# Reshaping a nanobody against a NOD1 protein

The target is nucleotide-binding oligomerization domain-containing protein 1 from Hondaea fermentalgiana, possibly a single domain of it: MMSDEDELNLLIEAIKNGETETSLYLNNIGDEGATALANALANNASLQTLSLSYNIIGDEGATALANALASNESLQTLK

The starting nanobody, numbered sequentially along its chain: QVQLVESGGGLVQAGGSLRLSCAASRRTGEIDQMAWFRQAPGKEREFVAKIKWESGSTTYGDSVKGRFTISRDNAEYLVYLQMDSLKPEDTAVYYCAALVLEESPRGYYLNDYWGQGTQVTVSS

Folding the sequences together gives this model.
């Protein structure tokens, strides 16, 4: 059984491992989770589609994600 | 991967009940959780209820707590939404969704899948 934290860690690991698409919904990602996700996205050149609809991300986390997305050149679809 | 098909929608009078079903087929991963969402005309799609597949743990949106019940049949890969005490405000297209654990040569990852939706109309 996967907790919300296990789901988020799996999402982040999928990005680090070079998957081209992955999704997560209905998760309380929070500021710390979003920062970790942002770091994975900033270092990633393979992910093309990411779906994050219906998650809770917090204000500082959203800023970290926006900054990482500005430097990411592989992502083609963000939902 | 999974293919989701909803059924059981229809027209019902306020105060009535309706039961929606969602069948998951063509499964090539493991279902982590399933959920119902709904979308009324001109509104954003909203969360209704979810169930963690393995544990059976449930969570509900505030507008439906106490009136709706999500349940599942593990063996048949079915999820249900029992809707009681229906109100006109419950009128919407109801969507079934699944978050699925999949495997590739790189490892495990999560992906989401959605049904086409079923219409529920509650008349006053």
């Amino acid at each position: 059984m996967m907790s919300d934290e296990d789901e988020l860690n799996l999402l982040i690991e999928a990005i680090k491992n070079g998957e081209t698409e992955t999704s997560l919904y209905l998760n309380n990602i929070g500021d710390e989770g979003a920062t970790a996700l942002a770091n994975a996205l900033a270092n990633n050149a393979s992910l093309q589609t990411l779906s994050l609809s219906y998650n809770i991300i917090g204000d500082e986390g959203a800023t970290a994600l926006a900054n990482a997305l500005a430097s990411n050149e592989s992502l083609q679809t963000l939902k | 991967q999974v293919q989701l098909v909803e059924s059981g929608g229809g027209l019902v009078q306020a105060g009535g009940s309706l039961r929606l079903s969602c069948a998951a087929s063509r499964r090539t991963g493991e279902i982590d959780q399933m959920a119902w969402f709904r979308q009324a005309p001109g509104k954003e799609r909203e969360f209704v209820a979810k169930i963690k597949w393995e544990s059976g743990s449930t969570t509900y949106g505030d507008s439906v707590k106490g009136r709706f019940t999500i349940s599942r049949d593990n063996a048949e890969y079915l999820v249900y939404l029992q809707m009681d005490s229906l109100k006109p405000e419950d009128t919407a297209v109801y969507y079934c969704a699944a978050l699925v654990l999949e495997e590739s040569p790189r490892g495990y990852y999560l992906n989401d899948y959605w049904g086409q939706g079923t219409q529920v109309t509650v008349s006053s």

All structures and binding effects here are computed predictions that experiments would have to confirm.

## 1. Y109N, L110T and D112N

These replacements sit in the binder's CDR3 loop. Tyr109 rests on target Glu19, while Asp112 hydrogen-bonds to Ser23 and touches Tyr25. Between them, Leu110 leans on the target's helical Glu7 and uses its backbone to hydrogen-bond with the strand residues Thr22 and Ser23.

The variant is far inferior to the starting design by the score. No reliable binding pose emerges, and the three replacements cannot be judged separately.

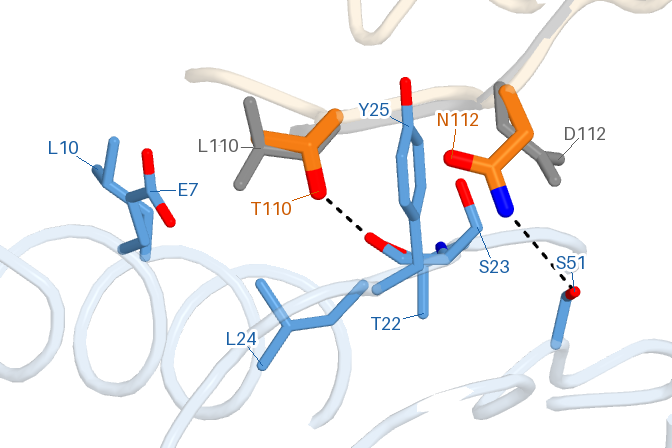
L110T and D112N near target Glu7, Ser23 and Tyr25, with old side chains gray, new ones orange and target residues blue. Each close-up shows one of several predicted models, with close polar atoms joined by dashes; some don't hold up in repeat predictions, and the text doesn't count them.

## 2. L110N

Binder Leu110, which links the target's helix and strand, is replaced alone. By the score, the result is far inferior, with no dependable pose. Asparagine has the same backbone groups, so leucine's nonpolar side chain probably helps seat the loop against the strand.

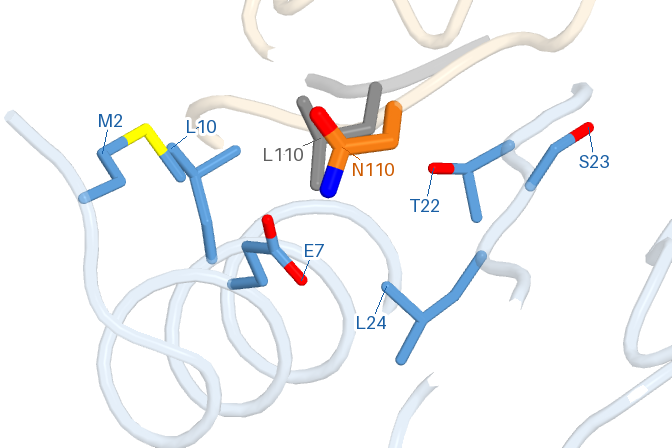
L110N laid onto the running best's pose, near target Glu7, Leu10 and Ser23.

## 3. L101V, R106N and L110I

Alongside Leu110, two more CDR3 residues change. Leu101 touches target Leu10, and Arg106 lies across Asn17, Gly18 and Glu19, forming a salt bridge with the last.

This variant is also far inferior, and its placement is uncertain. Valine and isoleucine branch close to the backbone and may fit poorly where leucine sits, although the lost arginine could contribute too.

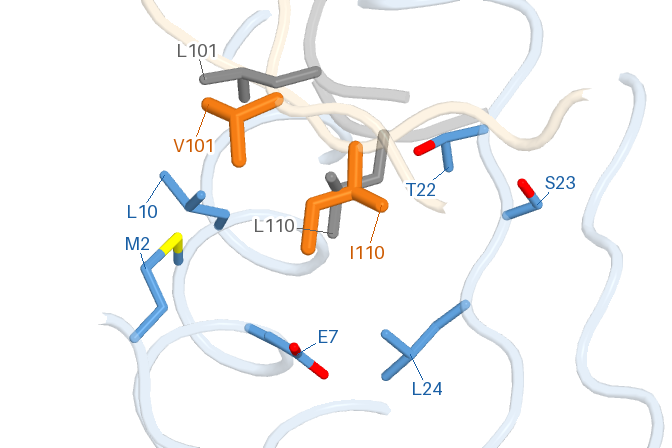
L110I and L101V near target Glu7, Leu10 and Thr22.

## 4. R106Y and Y109N

Binder Arg106 and Tyr109 both contact target Glu19. Replacing them gives an inferior score.

Tyr106 covers the same target loop without the salt bridge or the backbone hydrogen bond to Asn17. Asn109 adds hydrogen bonds to Glu19, Thr22 and the Glu21 backbone, but binder Asn111 loses its bonds to Glu21 and Ser23. The new bonds apparently fail to repay those losses.

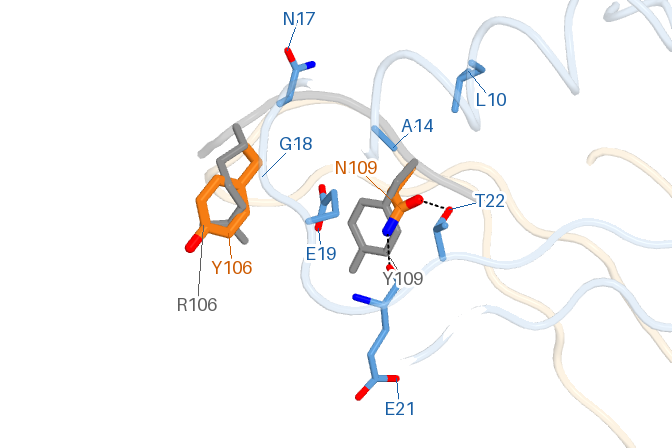
Y109N and R106Y near target Asn17, Glu19, Glu21 and Thr22.

## 5. L99F and L110Y

Two CDR3 leucines become aromatic: Leu110, and Leu99, which touches target Leu24 and Tyr25 and bonds to Tyr25 through its backbone. The pair is inferior by the score.

Tyr110 keeps the strand hydrogen bonds and reaches Leu10, while Phe99 contacts Tyr25 and Leu26 but loses its backbone bond. Binder Lys52 also loses a salt bridge to target Asp4. The larger rings may shift the fit.

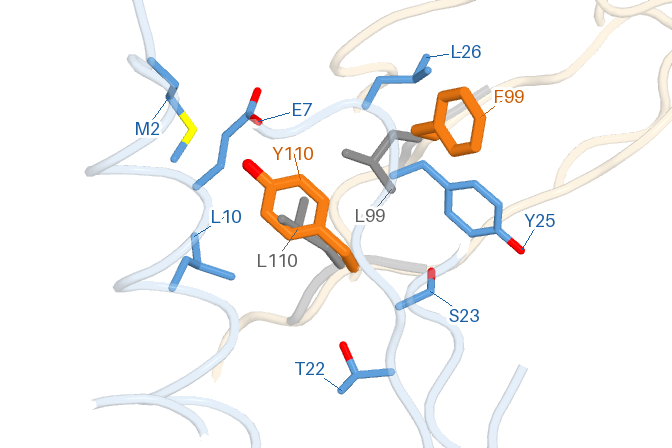
L110Y and L99F near target Glu7, Leu10, Tyr25 and Leu26.

## 6. S55T

Ser55 in CDR2 touches the target's first residue, Met1. The score is essentially unchanged, so the starting design remains the running best. Threonine keeps the contact, and binder Glu54 gains a hydrogen bond to the Met1 backbone, which seems to matter little at a probably mobile chain end.

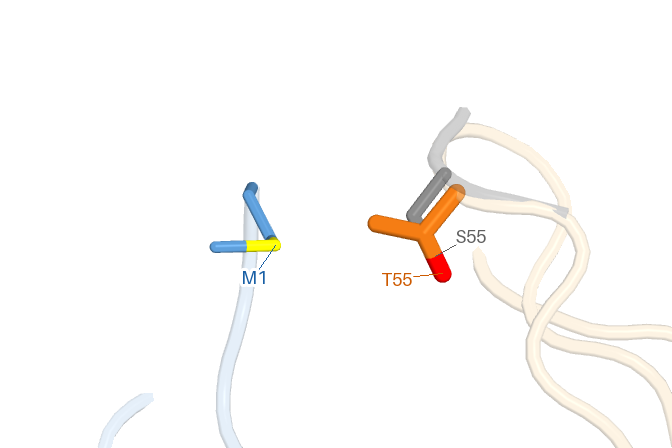
S55T beside target Met1.

## 7. L110H and D112F

Binder Leu110 and Asp112 both hydrogen-bond to target Ser23, the first through its backbone and the second through its side chain. Their replacement proves far inferior, leaving no trustworthy pose. Histidine is more polar than leucine, and phenylalanine cannot make aspartate's bond, so either could unsettle the strand contact.

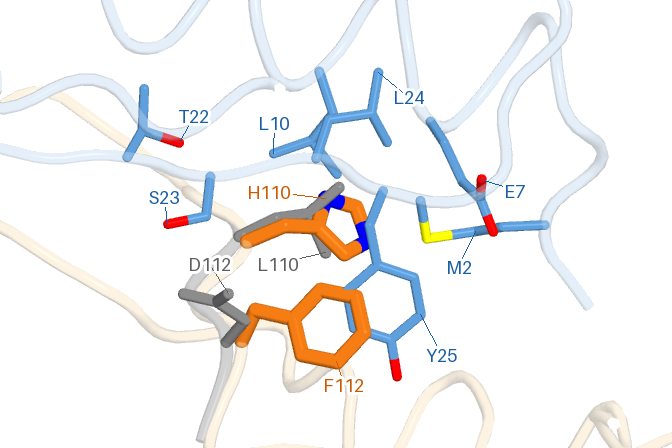
L110H and D112F laid onto the running best's pose, near target Glu7, Ser23 and Tyr25.

## 8. D32N, L99I and L101F

Asp32 in CDR1 lies against target Glu7 despite their shared negative charge. Leu99 contacts target Leu24 and Tyr25, and Leu101 meets Leu10.

By the score, this combination is far inferior, and the complex is not predicted with confidence. Removing the charge repulsion might help, but any benefit is hidden among the three replacements.

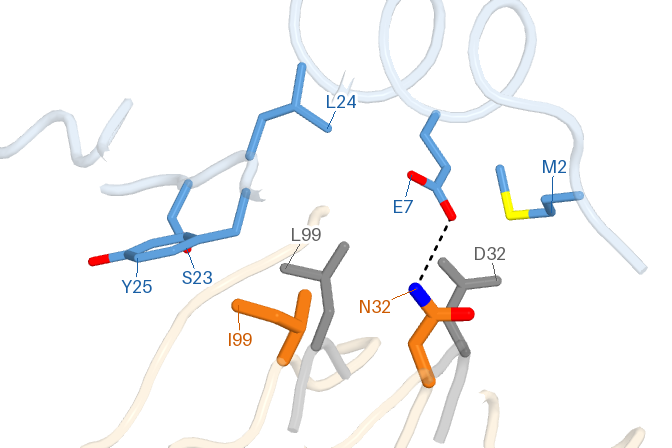
L99I and D32N near target Glu7, Leu24 and Tyr25.

## 9. D32N, Q33A and S55R

Asp32, next to target Glu7, changes with its CDR1 neighbor Gln33, which touches Tyr25, and with Ser55, which touches Met1. The score marks this variant as far inferior, again without a credible pose. Trimming Gln33 may cost useful contact, but Asn32 is shared with the previous variant and is also suspect.

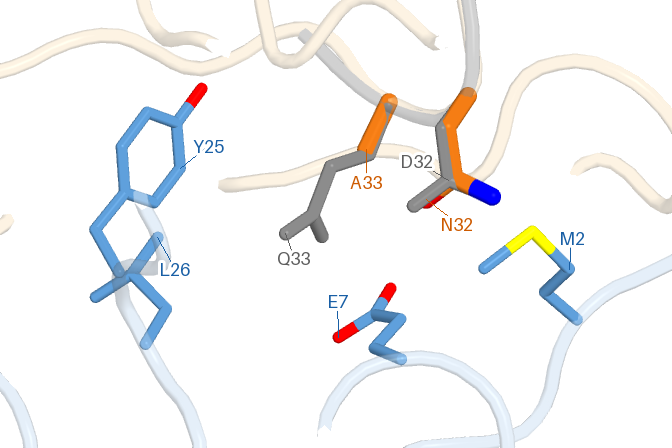
D32N and Q33A laid onto the running best's pose, near target Glu7 and Tyr25.

## 10. G107N

Gly107 in CDR3 only grazes target Glu19. With asparagine there, the design is inferior by the score.

The new side chain makes little contact, while binder Arg106 loses its backbone bond to Asn17 and its packing against Gly18 and Glu19. Glycine probably permits a loop shape that positions its neighbor.

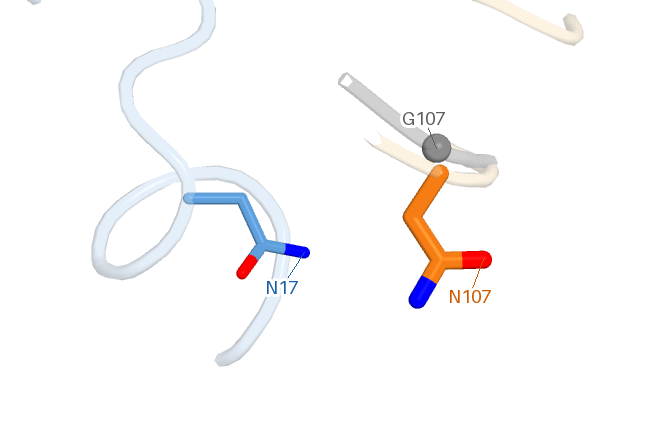
G107N beside target Asn17.

## 11. A98M and N111D

In CDR3, Ala98 brushes target Tyr25, and Asn111 hydrogen-bonds to Glu21 and Ser23. This variant comes out inferior.

Met98 still hardly reaches Tyr25. Asp111 keeps the Ser23 bond but puts a negative charge beside Glu21, making repulsion a plausible, though unisolated, cause.

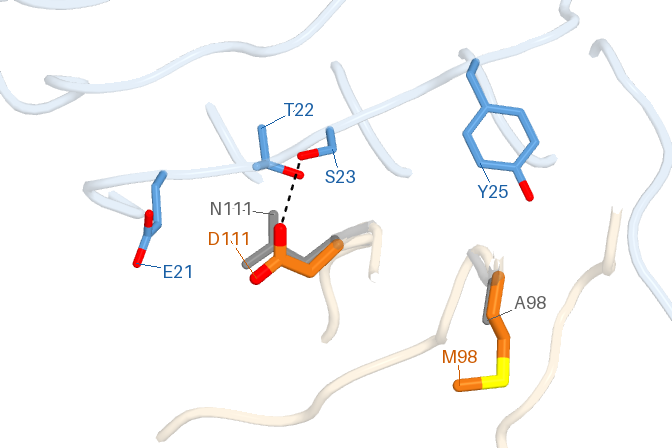
N111D and A98M near target Glu21, Ser23 and Tyr25.

## 12. K52R, R106N and Y109R

Lys52 in CDR2 forms salt bridges with target Asp4 and Glu7 and bonds to the Met2 backbone. Arg106 and Tyr109 flank target Glu19. By the score, the variant is level with the running best, which stays.

Arg52 preserves lysine's interactions, and binder Gln33 gains a hydrogen bond to Glu7. Asn106 gives up its salt bridge, but Arg109 pairs with both Glu19 and Glu21. The positive charge may serve about equally from either position.

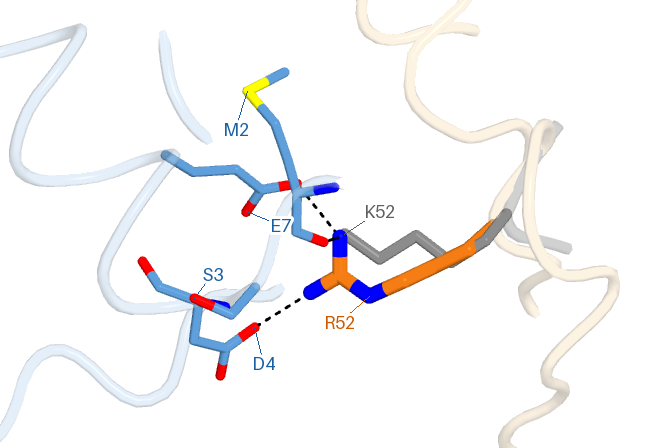
K52R near target Met2, Ser3, Asp4 and Glu7.

## 13. K52R and S55G

Both CDR2 residues face the start of the target chain, Lys52 at Met2, Asp4 and Glu7, and Ser55 at Met1. The variant is superior by the score and becomes the running best.

Arg52 keeps both salt bridges, the bond from binder Gln33 to Glu7 reappears, and Gly55 makes no lasting contact. Glycine might relax the loop, but neither replacement is tested alone.

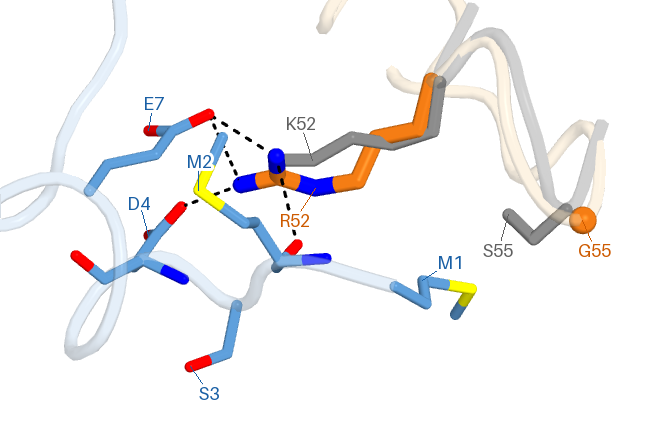
K52R and S55G near target Met1, Met2, Asp4 and Glu7.

## 14. N111K

Binder Asn111 hydrogen-bonds to target Glu21 and Ser23 in the starting design. Lysine here gives a superior score and is carried forward.

Lys111 lies against Glu21 without those bonds, and framework Trp114 gains contact with target Tyr25. No salt bridge appears, but a flexible, positive side chain probably suits this acidic patch, consistent with the inferior Asp111 variant.

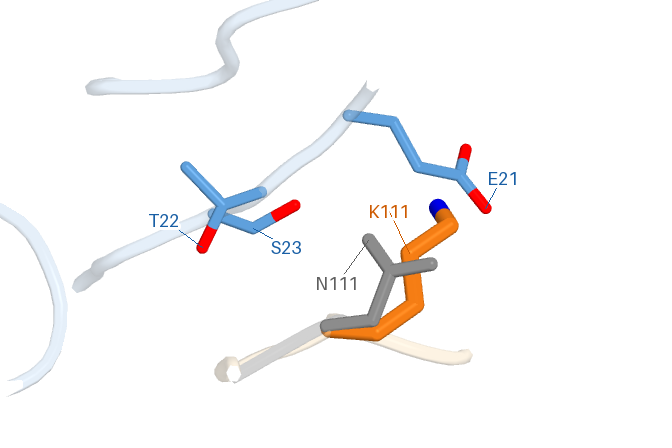
N111K near target Glu21, Thr22 and Ser23.

## 15. Y108S, L110F and K111D

In CDR3, Tyr108 skims target Leu10 and Ala14, Leu110 holds the strand, and Lys111 rests on Glu21. The result is far inferior to the running best, with no settled pose. Losing Leu110 and reversing the charge at 111 are both plausible causes, while the effect of Ser108 is unknown.

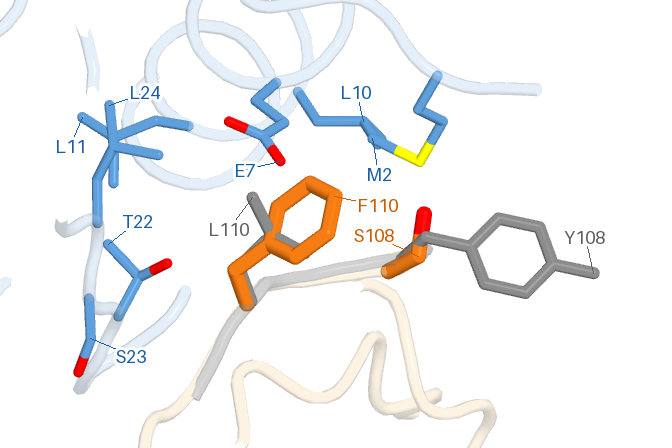
L110F and Y108S laid onto the running best's pose, near target Glu7, Leu10 and Leu11.

## 16. D32I, Q33S and E54S

In the running best, Asp32 touches target Met2 and Glu7, Gln33 bonds to Glu7 and touches Tyr25, and Glu54 rests on Met1. The score barely moves, and these replacements are not kept.

Ile32 contacts Met2 without the charge repulsion, Ser33 hydrogen-bonds to Tyr25, and Ser54 scarcely reaches Met1. Binder Ala97 and Ala98 lose backbone bonds to Tyr25, so gains and losses may cancel.

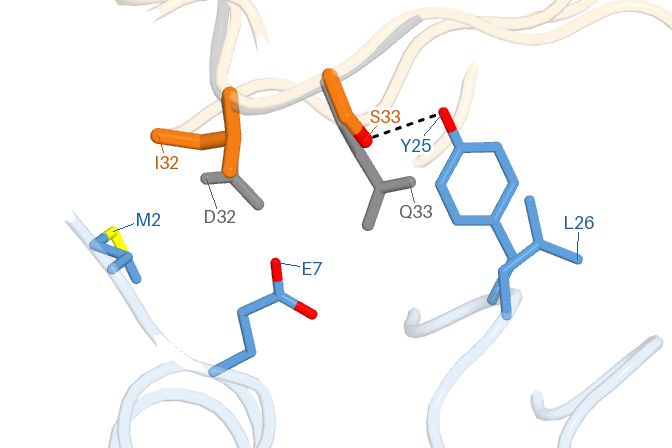
Q33S and D32I near target Met2, Glu7 and Tyr25.

## 17. D32M, R52G and A97F

Binder Asp32 sits by target Met2 and Glu7, Arg52 forms salt bridges with Asp4 and Glu7, and Ala97 in CDR3 touches Tyr25. By the score this variant is superior, making it the new running best.

Met32 lies against Met2, and Phe97 against Tyr25. Binder Gln33 gains a hydrogen bond to the Tyr25 backbone, Asp112 bonds to Tyr25, and Leu110 reaches Leu10. Gly52 loses all steady contact, so its salt bridges are dispensable in this combination. Better nonpolar packing and relief of the Glu7 repulsion may outweigh them, though no single replacement can take the credit.

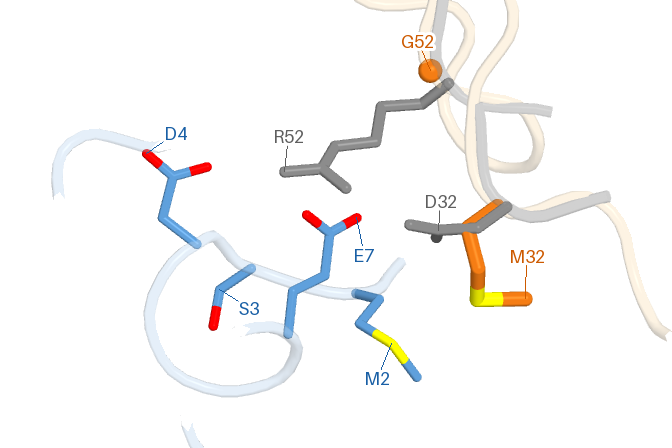
D32M and R52G near target Met2, Asp4 and Glu7.

## 18. K111Y

Binder Lys111, lying against target Glu21, is replaced alone. Tyrosine is far inferior by the score and yields no reliable pose. The lost charge may matter, but neutral asparagine is tolerated here in earlier designs, so the rigid, bulky ring is probably part of the problem.

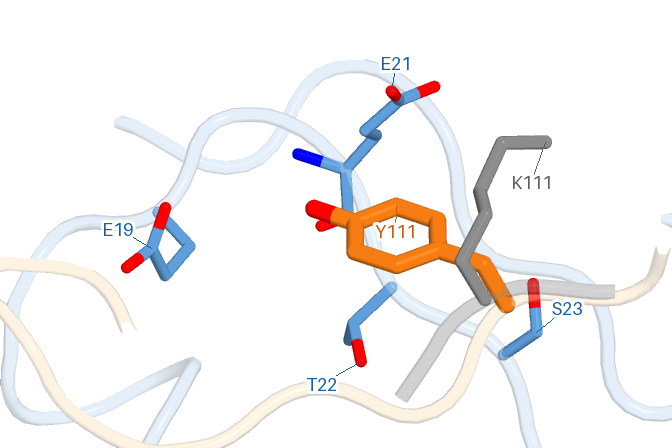
K111Y laid onto the running best's pose, near target Glu19, Glu21 and Ser23.

## What this target wants

Variant 17 is the best design overall, far superior to the start by the score and with a confidently predicted interface. It carries D32M, K52G, S55G, A97F and N111K.

Its sequence: QVQLVESGGGLVQAGGSLRLSCAASRRTGEIMQMAWFRQAPGKEREFVAKIGWEGGSTTYGDSVKGRFTISRDNAEYLVYLQMDSLKPEDTAVYYCFALVLEESPRGYYLKDYWGQGTQVTVSS

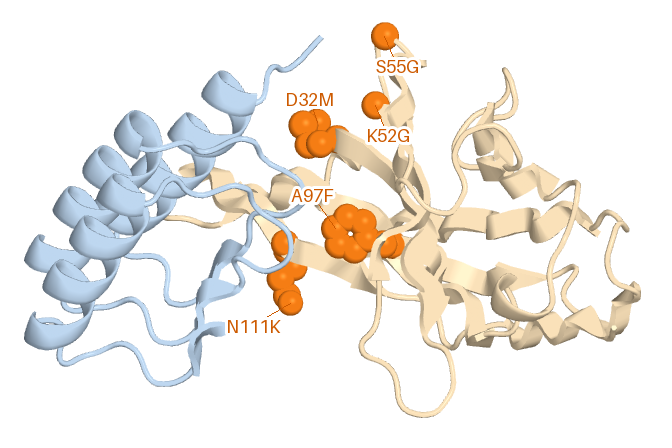
The final complex, with the target pale blue, the binder pale orange and the side chains that differ from the start as orange spheres.

The predictions favor a CDR3 anchored on the target's Thr22 and Ser23 strand. Leucine is preferred at binder position 110, where it also meets Glu7 and Leu10. Every variant that replaces it is inferior, although only asparagine is tested alone. Asp112 supports this anchor by bonding to Ser23 and Tyr25, while Leu99 and Leu101 pack beside it.

Near target Glu19 and Glu21, the predictions favor positive side chains, as in Arg106 and Lys111, with Gly107 shaping the loop. Aspartate or tyrosine at 111 is best avoided.

Elsewhere, the best design relies largely on nonpolar and aromatic contact. Binder Phe97 and Trp114 meet target Tyr25, Phe37 and Phe47 cover Leu26, and Met32 meets Met2. Gln33 and Lys50 add hydrogen bonds, while positions 52 and 55 can be glycine. Extra contacts alone do not improve predicted binding, especially when they come with losses along CDR3.